User: The target is an Asp23/Gls24 family envelope stress response protein from Eubacteriales.

Target sequence: MDVSAQSKSGRLNISEAVIGRIAQLVVRDVEGVYSMAPSPSRMRDIVLRSQRNRSILTRMNAGVAELDIYVKIKQGYRIKTVAEEIQNYVKEAVQNMTSIAVSKVNVYVQDVCVGKE

Starting binder sequence: QRRPRRKYLVIFRQNENGDIVIVEIPLARARRMYDDLEDFDEGMFGVGVFPMDPEDEEGLEEVERYRRRFRRRPRRNAWELLLALLQ

Structure prediction before any mutation:
Amino acid sequence: MDVSAQSKSGRLNISEAVIGRIAQLVVRDVEGVYSMAPSPSRMRDIVLRSQRNRSILTRMNAGVAELDIYVKIKQGYRIKTVAEEIQNYVKEAVQNMTSIAVSKVNVYVQDVCVGKE
Amino acid sequence: QRRPRRKYLVIFRQNENGDIVIVEIPLARARRMYDDLEDFDEGMFGVGVFPMDPEDEEGLEEVERYRRRFRRRPRRNAWELLLALLQ
């Protein structure tokens, strides 16, 4: 069974890894995002092996996805606004590309950074 | 003066869809960012300052325990508490 998203039983396990990849690409396109940020070490201990990219943790709950996304924001941007854009863009992209519903996208802002440029 | 760990501002805010934004940034940096935090006055249900080290799992566990005690409803004085913590 491809629960870890590295298996080949079809879309079930691919969906977690694919969801994470889609979310990462979308997050980088949101205005105001400085970079992805690592999730806490404690979360790494309890997350499936396939989710060790550290910045996006995906959980499947009854076929519906829940995501935790860790980011750093550019200084000078409204943090709530950027976080809400992330939430909306990720939900839309994942649902459109995978047809998997996303019930929750939690955004963890780990720092606010001055851009070099 | 001896500093065991940096202090972090931690904010928990829930939007209308039930999604949560969590801010965990160094307190010293947060004090320079009032405008970046101004729009959090709606939906905040937790605001606090914690001694934290990203490499120290004990500090991260403290924040997680604090998070689990939060109610999922806006706190009436959360913005004023945030301002007091930022000084």
């Amino acid at each position: 069974m491809d629960v870890s998203a590295q298996s080949k039983s079809g879309r079930l396990n691919i969906s977690e890894a694919v969801i994470g990849r889609i979310a990462q690409l979308v997050v980088r396109d949101v205005e105001g995002v400085y970079s992805m940020a690592p999730s806490p070490s404690r979360m790494r201990d309890i997350v499936l092996r396939s989710q060790r990219n550290r910045s996006i943790l995906t959980r499947m709950n009854a076929g519906v996805a829940e995501l935790d996304i860790y980011v750093k924001i550019k200084q000078g941007y409204r943090i709530k606004t950027v976080a809400e854009e992330i939430q909306n863009y990720v939900k839309e992209a994942v649902q459109n590309m995978t047809s998997i519903a996303v019930s929750k996208v939690n955004v963890y802002v780990q720092d606010v950074c001055v851009g070099k440029e | 003066q001896r500093r065991p760990r940096r202090k972090y501002l931690v904010i928990f805010r829930q939007n209308e869809n039930g999604d949560i934004v969590i801010v965990e940034i160094p307190l010293a940096r947060a004090r320079r960012m009032y405008d970046d935090l101004e729009d959090f006055d709606e939906g905040m249900f937790g605001v606090g300052v914690f001694p934290m080290d990203p490499e120290d799992e004990e500090g991260l566990e403290e924040v997680e325990r604090y998070r689990r005690r939060f109610r999922r409803r806006p706190r009436r004085n959360a913005w004023e508490l945030l301002l007091a913590l930022l000084q």

Advisor: All structures and effects on binding here are computed predictions rather than measurements.

User: Binder I22, in strand 2, pairs its backbone with target V107 and V109 and rests against Y108. Could I22D weaken the interaction?

Advisor: Yes, it likely weakens it, and no reliable complex is predicted. Aspartate is a poor strand former and cannot offer target Y108 a hydrophobic surface, so it probably undermines the pairing. The starting design remains the running best.

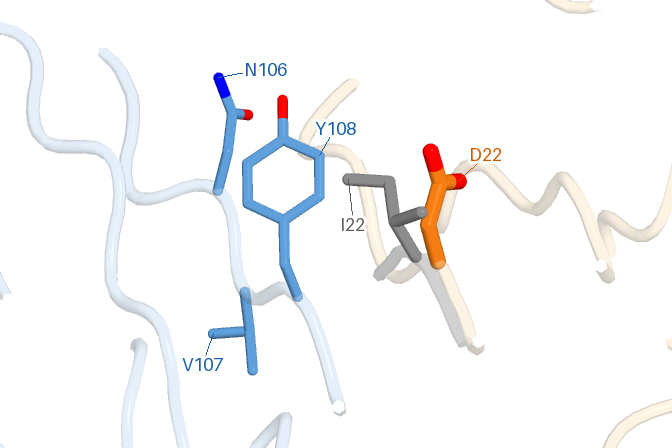
I22D beside target N106, V107 and Y108, with the old side chain gray, the new one orange and target residues blue. Only one of the repeated predictions is pictured each time, with dashes for its possible hydrogen bonds; the text follows the consensus of the predictions, so the two can differ.

User: Binder D19, in the same strand, touches target Q87 and V105, hydrogen-bonds to the V105 backbone and forms a salt bridge with K91. Does D19F bind more tightly than the running best?

Advisor: No; predicted binding is weaker, and the placement becomes uncertain. Phenylalanine can supply neither the charge nor the side-chain hydrogen bond, which may explain the loss.

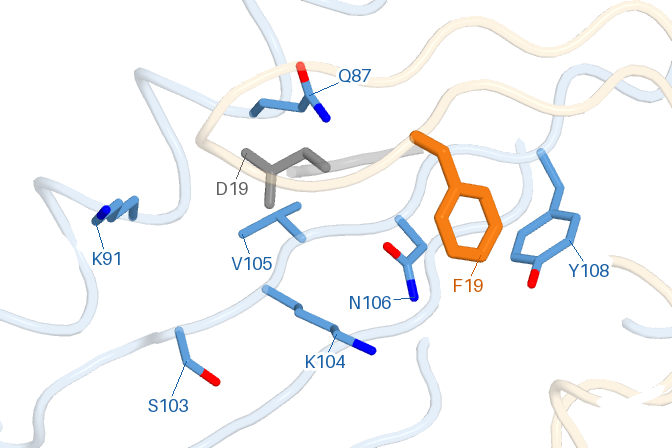
D19F near target Q87, K91 and V105.

User: Binder P54, in a loop, only grazes target S41. True or false: P54E strengthens binding.

Advisor: False; predicted binding is essentially unchanged. The glutamate finds no lasting partner, and binder D39 loses a hydrogen bond to target T81. This position seems too peripheral to matter much, and proline stays.

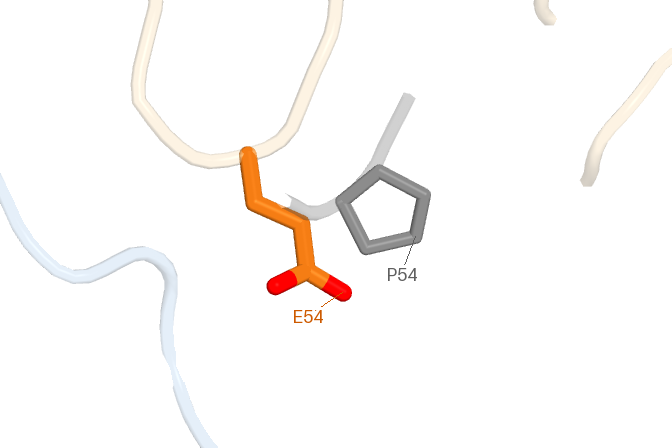
P54E, with no target residue close enough to be drawn.

User: Binder V23, in strand 2, sits against target V109. How does V23Q change affinity?

Advisor: It probably lowers it sharply, leaving no dependable binding pose. Valine suits both a strand and nonpolar surroundings, whereas glutamine likely brings an amide into a place with few hydrogen-bond partners.

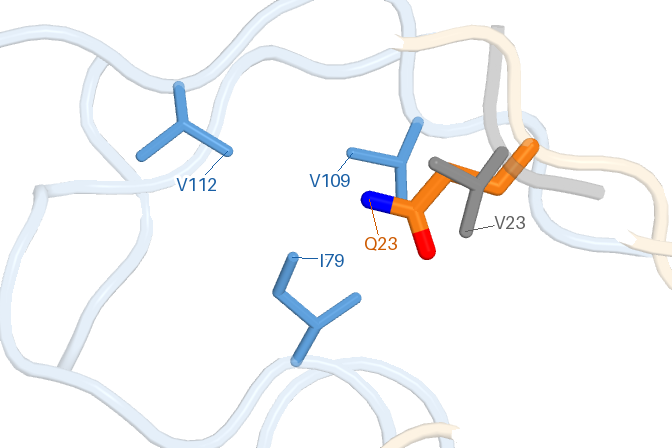
V23Q laid onto the earlier design's pose, near target I79, V109 and V112.

User: Binder R29, in helix 1, lies against target D111 and forms a salt bridge with it. Does R29K lose or gain affinity?

Advisor: It is predicted to gain affinity, and becomes the running best. Lysine keeps the salt bridge, while binder I20 picks up contact with target N106, and binder M33 with target Q75. A less bulky side chain may let the surfaces settle together.

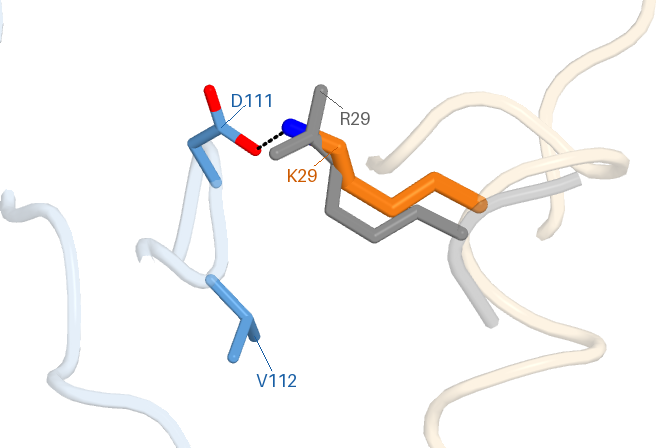
R29K beside target D111 and V112.

User: Binder D36, in helix 1, hydrogen-bonds to the target G76 backbone, touches I79 and shares a backbone hydrogen bond with it. Could D36L weaken the interaction?

Advisor: Unlikely; it should stay similar. Leucine gives up the G76 bond, keeps both interactions with I79 and reaches target V112, while binder V23 slips off target V109. Gains and losses may cancel, and aspartate stays.

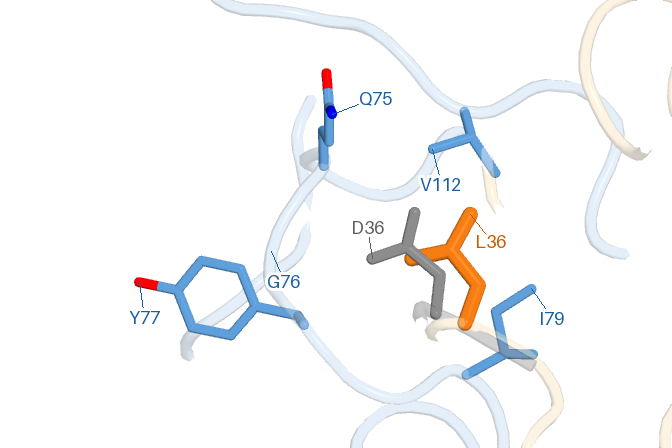
D36L among target G76, I79 and V112.

User: Next door, binder L37 leans on target I79. Does L37Q bind more tightly than the running best?

Advisor: No; predicted binding is much weaker, and the complex cannot be placed reliably. A polar amide is probably a poor neighbor for I79, and it could also disturb the binder's own packing.

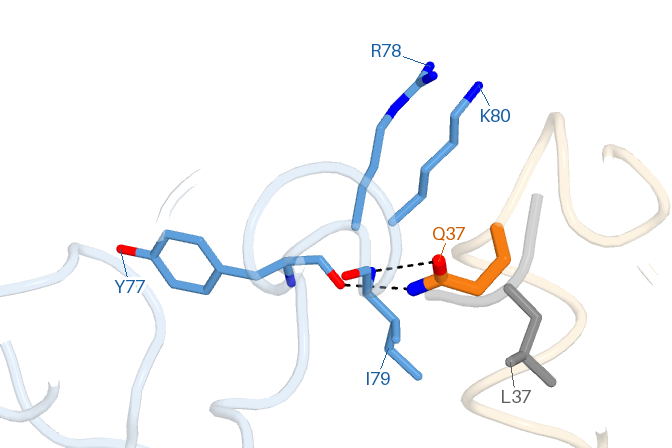
L37Q near target Y77, R78, I79 and K80.

User: Back to binder D36, with its contacts to target G76 and I79. True or false: D36S strengthens binding.

Advisor: False; modelled binding is essentially unchanged, so it is not kept. Serine bonds to the target Y77 backbone and retains the I79 interactions, although binder V23, M33 and L37 each lose a contact. Aspartate, leucine and serine all make the backbone bond to I79, which may be why the side chain matters little.

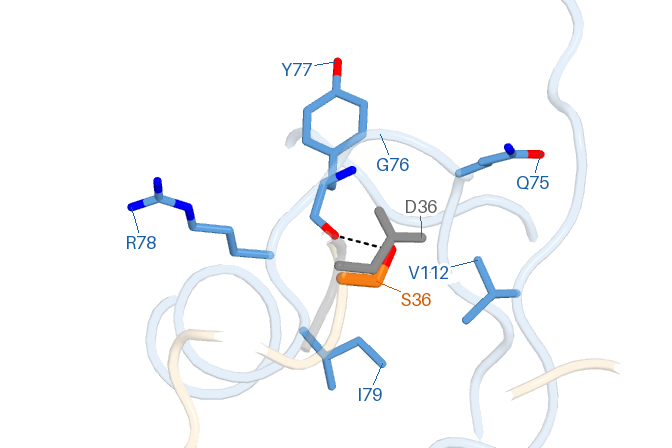
D36S near target G76, Y77 and I79.

User: Binder D19 still touches target Q87 and V105 and pairs with K91. How does D19N change affinity?

Advisor: It probably lowers it. Asparagine preserves the Q87 and V105 contacts, including the hydrogen bond, but loses the salt bridge. Elsewhere, salt bridges form to target R78 and R42, while binder D36 loses its hydrogen bonds. Together with D19F, this suggests that the negative charge facing target K91 matters.

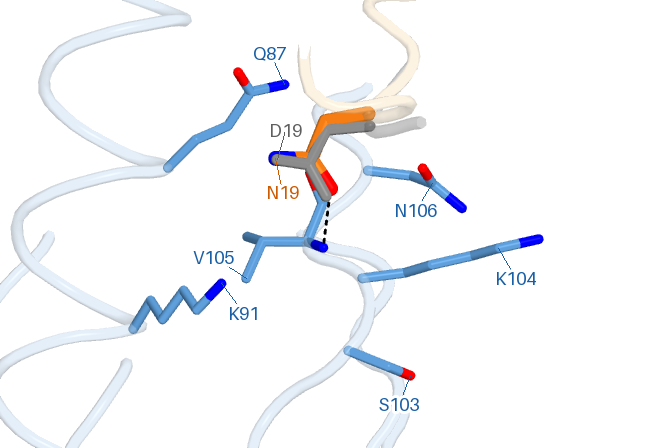
D19N beside target Q87, K91 and V105.

User: Binder E42, in a loop, brushes target K80, and binder R67, in helix 2, brushes target Y108. Does E42Q/R67W lose or gain affinity?

Advisor: Neither, according to the prediction. Glutamine still only skims K80, tryptophan finds no stable contact, and binder M33 leaves target Q75. Both positions were marginal, which probably explains the indifference. Neither substitution is kept.

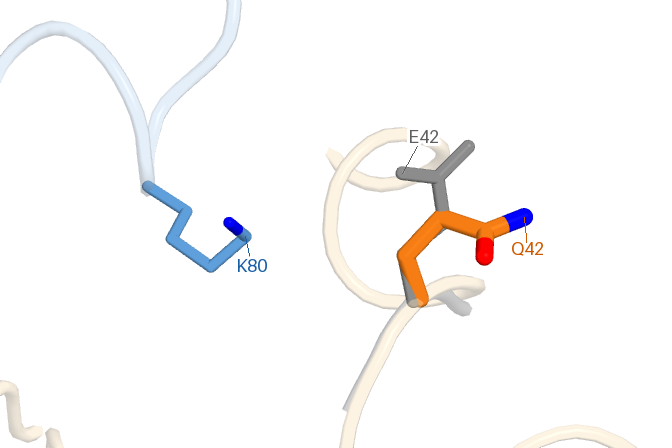
The E42Q substitution near target K80.

User: Binder I20, in strand 2, touches target N106, and its backbone hydrogen-bonds to Q87, N106 and V107. Binder K29 has its salt bridge to target D111. Could I20E/K29N weaken the interaction?

Advisor: Unlikely; it should strengthen it, and this mutant becomes the running best. E20 keeps the backbone bonds and adds a salt bridge to target K104, while N29 hydrogen-bonds to D111. Nearby, binder I25 and R32 gain contacts as V23 and M33 lose some. The new charge pair is a plausible contributor, but the substitutions arrive together, so neither can take the credit.

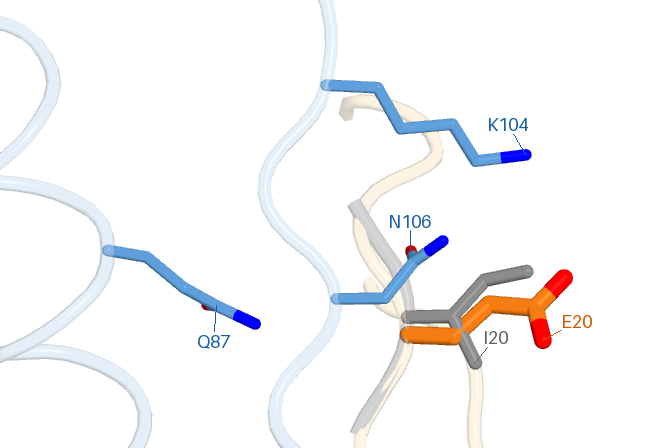
The I20E substitution near target Q87, K104 and N106.

User: Binder E24, in strand 2, pairs its backbone with target V109, hydrogen-bonds to Q110 and forms a salt bridge with R42. Does E24D bind more tightly than the running best?

Advisor: No; computed binding is weaker. Only the backbone pairing survives. Aspartate has the same charge but is one carbon shorter, so it probably cannot reach target Q110 or R42.

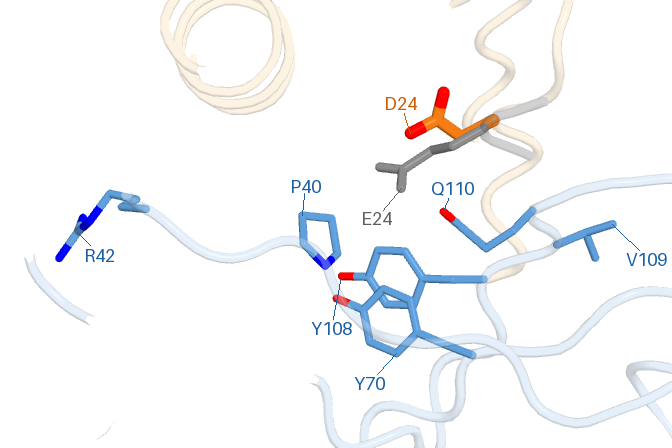
E24D near target R42, V109 and Q110.

User: Binder I25, also in strand 2, nestles against target V109, Q110 and D111. True or false: I25K strengthens binding.

Advisor: False; predicted binding gets much weaker. Lysine forms a salt bridge with D111 but loses isoleucine's packing. Despite some gains around target G76 and I79, binder N29 loses its bond to D111, and binder E24 its bridge to R42. The new charge pair apparently cannot replace a branched hydrophobic side chain.

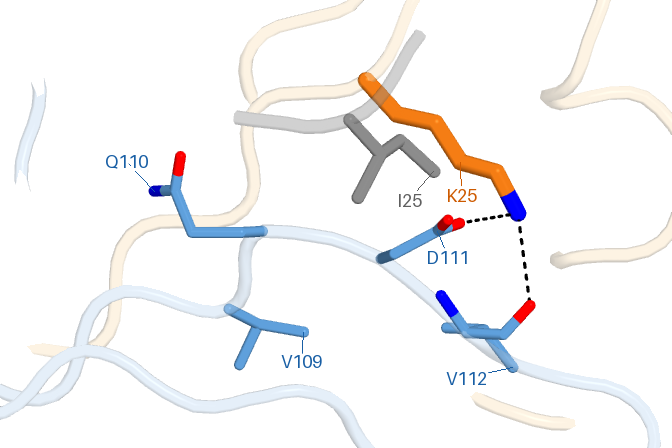
I25K beside target V109, Q110, D111 and V112.

User: Binder E20 has its backbone bonds to target Q87, N106 and V107, and its salt bridge to K104. How does E20Y change affinity?

Advisor: It probably lowers it. Tyrosine keeps the backbone bonds and lies against N106, as isoleucine did, but the K104 bridge is gone. Contacts also shift farther along the interface. Since N29 is unchanged, this supports a contribution from the glutamate, likely through its charge.

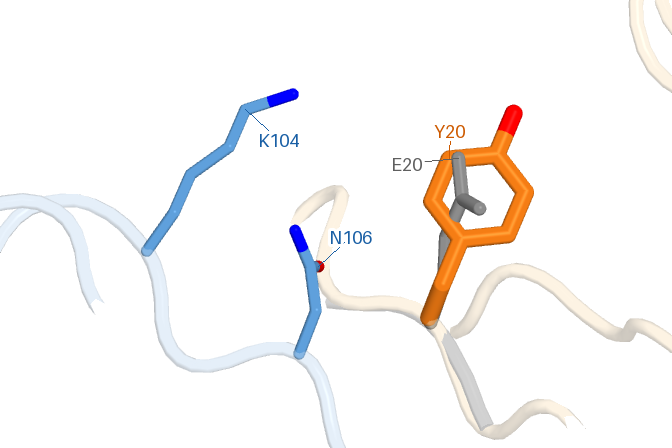
E20Y beside target K104 and N106.

User: Binder R32, in helix 1, touches target Q75, V112 and V114 and hydrogen-bonds to the V112 backbone. Binder L60, in helix 2, covers target P40, S41 and R42. Does R32K/L60E lose or gain affinity?

Advisor: It is expected to lose affinity. Lysine retains only the V112 interactions and glutamate touches only R42, while binder P54 loses a backbone bond to target S41. Both new side chains cover less of the target, so either or both could be responsible.

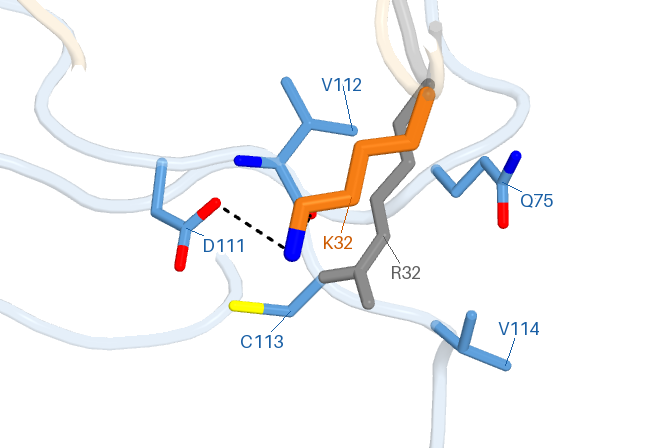
The R32K substitution near target Q75, V112 and V114.

User: Binder E55, in a loop, makes only glancing contact with target S41. Could E55R weaken the interaction?

Advisor: Unlikely; it should stay similar. Arginine reaches target Q110, but binder P54 and L60 lose contacts with target S41, and binder E24 loses its bridge to R42. The exchange may simply balance out, and glutamate stays.

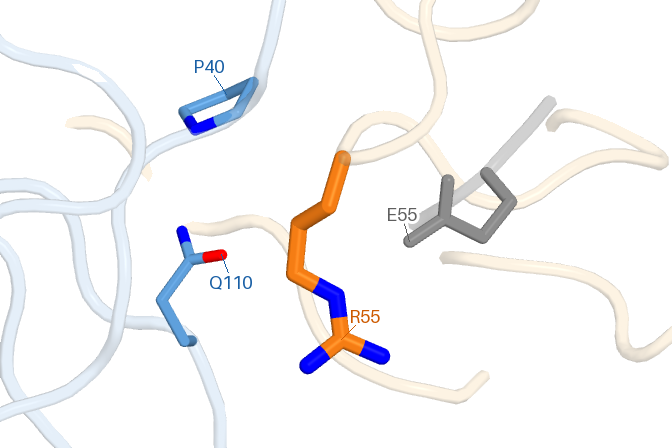
E55R near target P40 and Q110, with the old binder laid onto the new pose.

User: Binder R13, in strand 1, lies against target K80, with their positive charges close together. Does R13L bind more tightly than the running best?

Advisor: Yes, it is predicted to bind more tightly, and becomes the running best. Leucine makes no lasting target contact itself, but the backbones of binder D39 and E42 now hydrogen-bond to K80, and D39 meets target R78. Removing the repulsion probably lets K80 settle against the binder, outweighing contacts lost by binder E24 and I25.

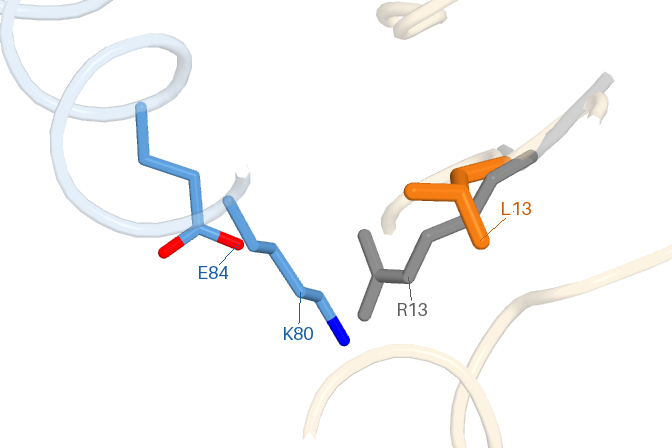
R13L near target K80 and E84.

User: Binder M33, in helix 1, now rests on target I79. True or false: M33Q strengthens binding.

Advisor: False; predicted binding gets weaker. Glutamine leaves I79 for target Q75 and V112, and binder R32 loses its hold on both, though a few contacts appear elsewhere. The polar side chain probably suits I79 poorly and may displace R32.

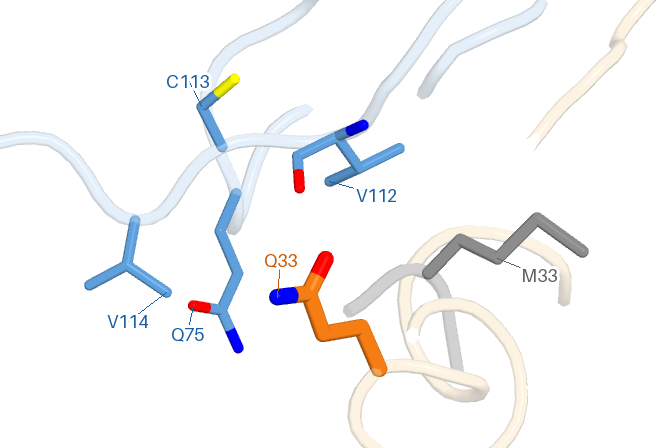
M33Q near target Q75, V112 and V114, with the old binder laid onto the new pose.

User: Which design is best overall?

Advisor: The one carrying R13L/I20E/R29N relative to the start. It is predicted to bind far better than the starting design, with a confidently modelled interface.

Final binder sequence: QRRPRRKYLVIFLQNENGDEVIVEIPLANARRMYDDLEDFDEGMFGVGVFPMDPEDEEGLEEVERYRRRFRRRPRRNAWELLLALLQ

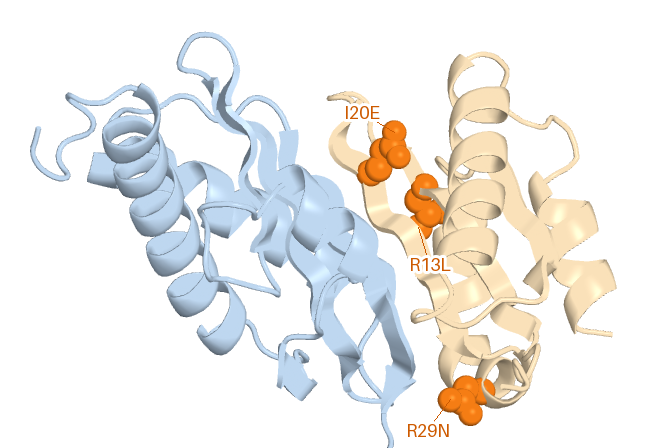
The final complex, with the target pale blue, the binder pale orange and side chains that differ from the start as orange spheres.

User: What does this target want from a binder?

Advisor: The predictions favor a binder strand paired with target V107 and V109. Along it, they favor hydrophobic, branched side chains at binder 22, 23 and 25, aspartate at 19 facing target K91, and glutamate at 24, long enough to reach target Q110. Glutamate is also preferred at binder 20, although its bridge to target K104 does not persist in the final model.

In helix 1, they favor nonpolar residues at binder 33 and 37 around target I79, and a partner for target D111 at 29, where a positive charge seems unnecessary. Binder R32, spanning target Q75, V112 and V114, and binder L60, on target P40, look worth keeping, though they were only changed together. Binder 36, 54 and 55 tolerate the substitutions tried, as do 42 and 67 as a pair.

The predictions argue against a positive charge at binder 13 beside target K80, against neutralizing 19 or 20 or shortening 24, and most strongly against polar or charged replacements at 23, 25 and 37.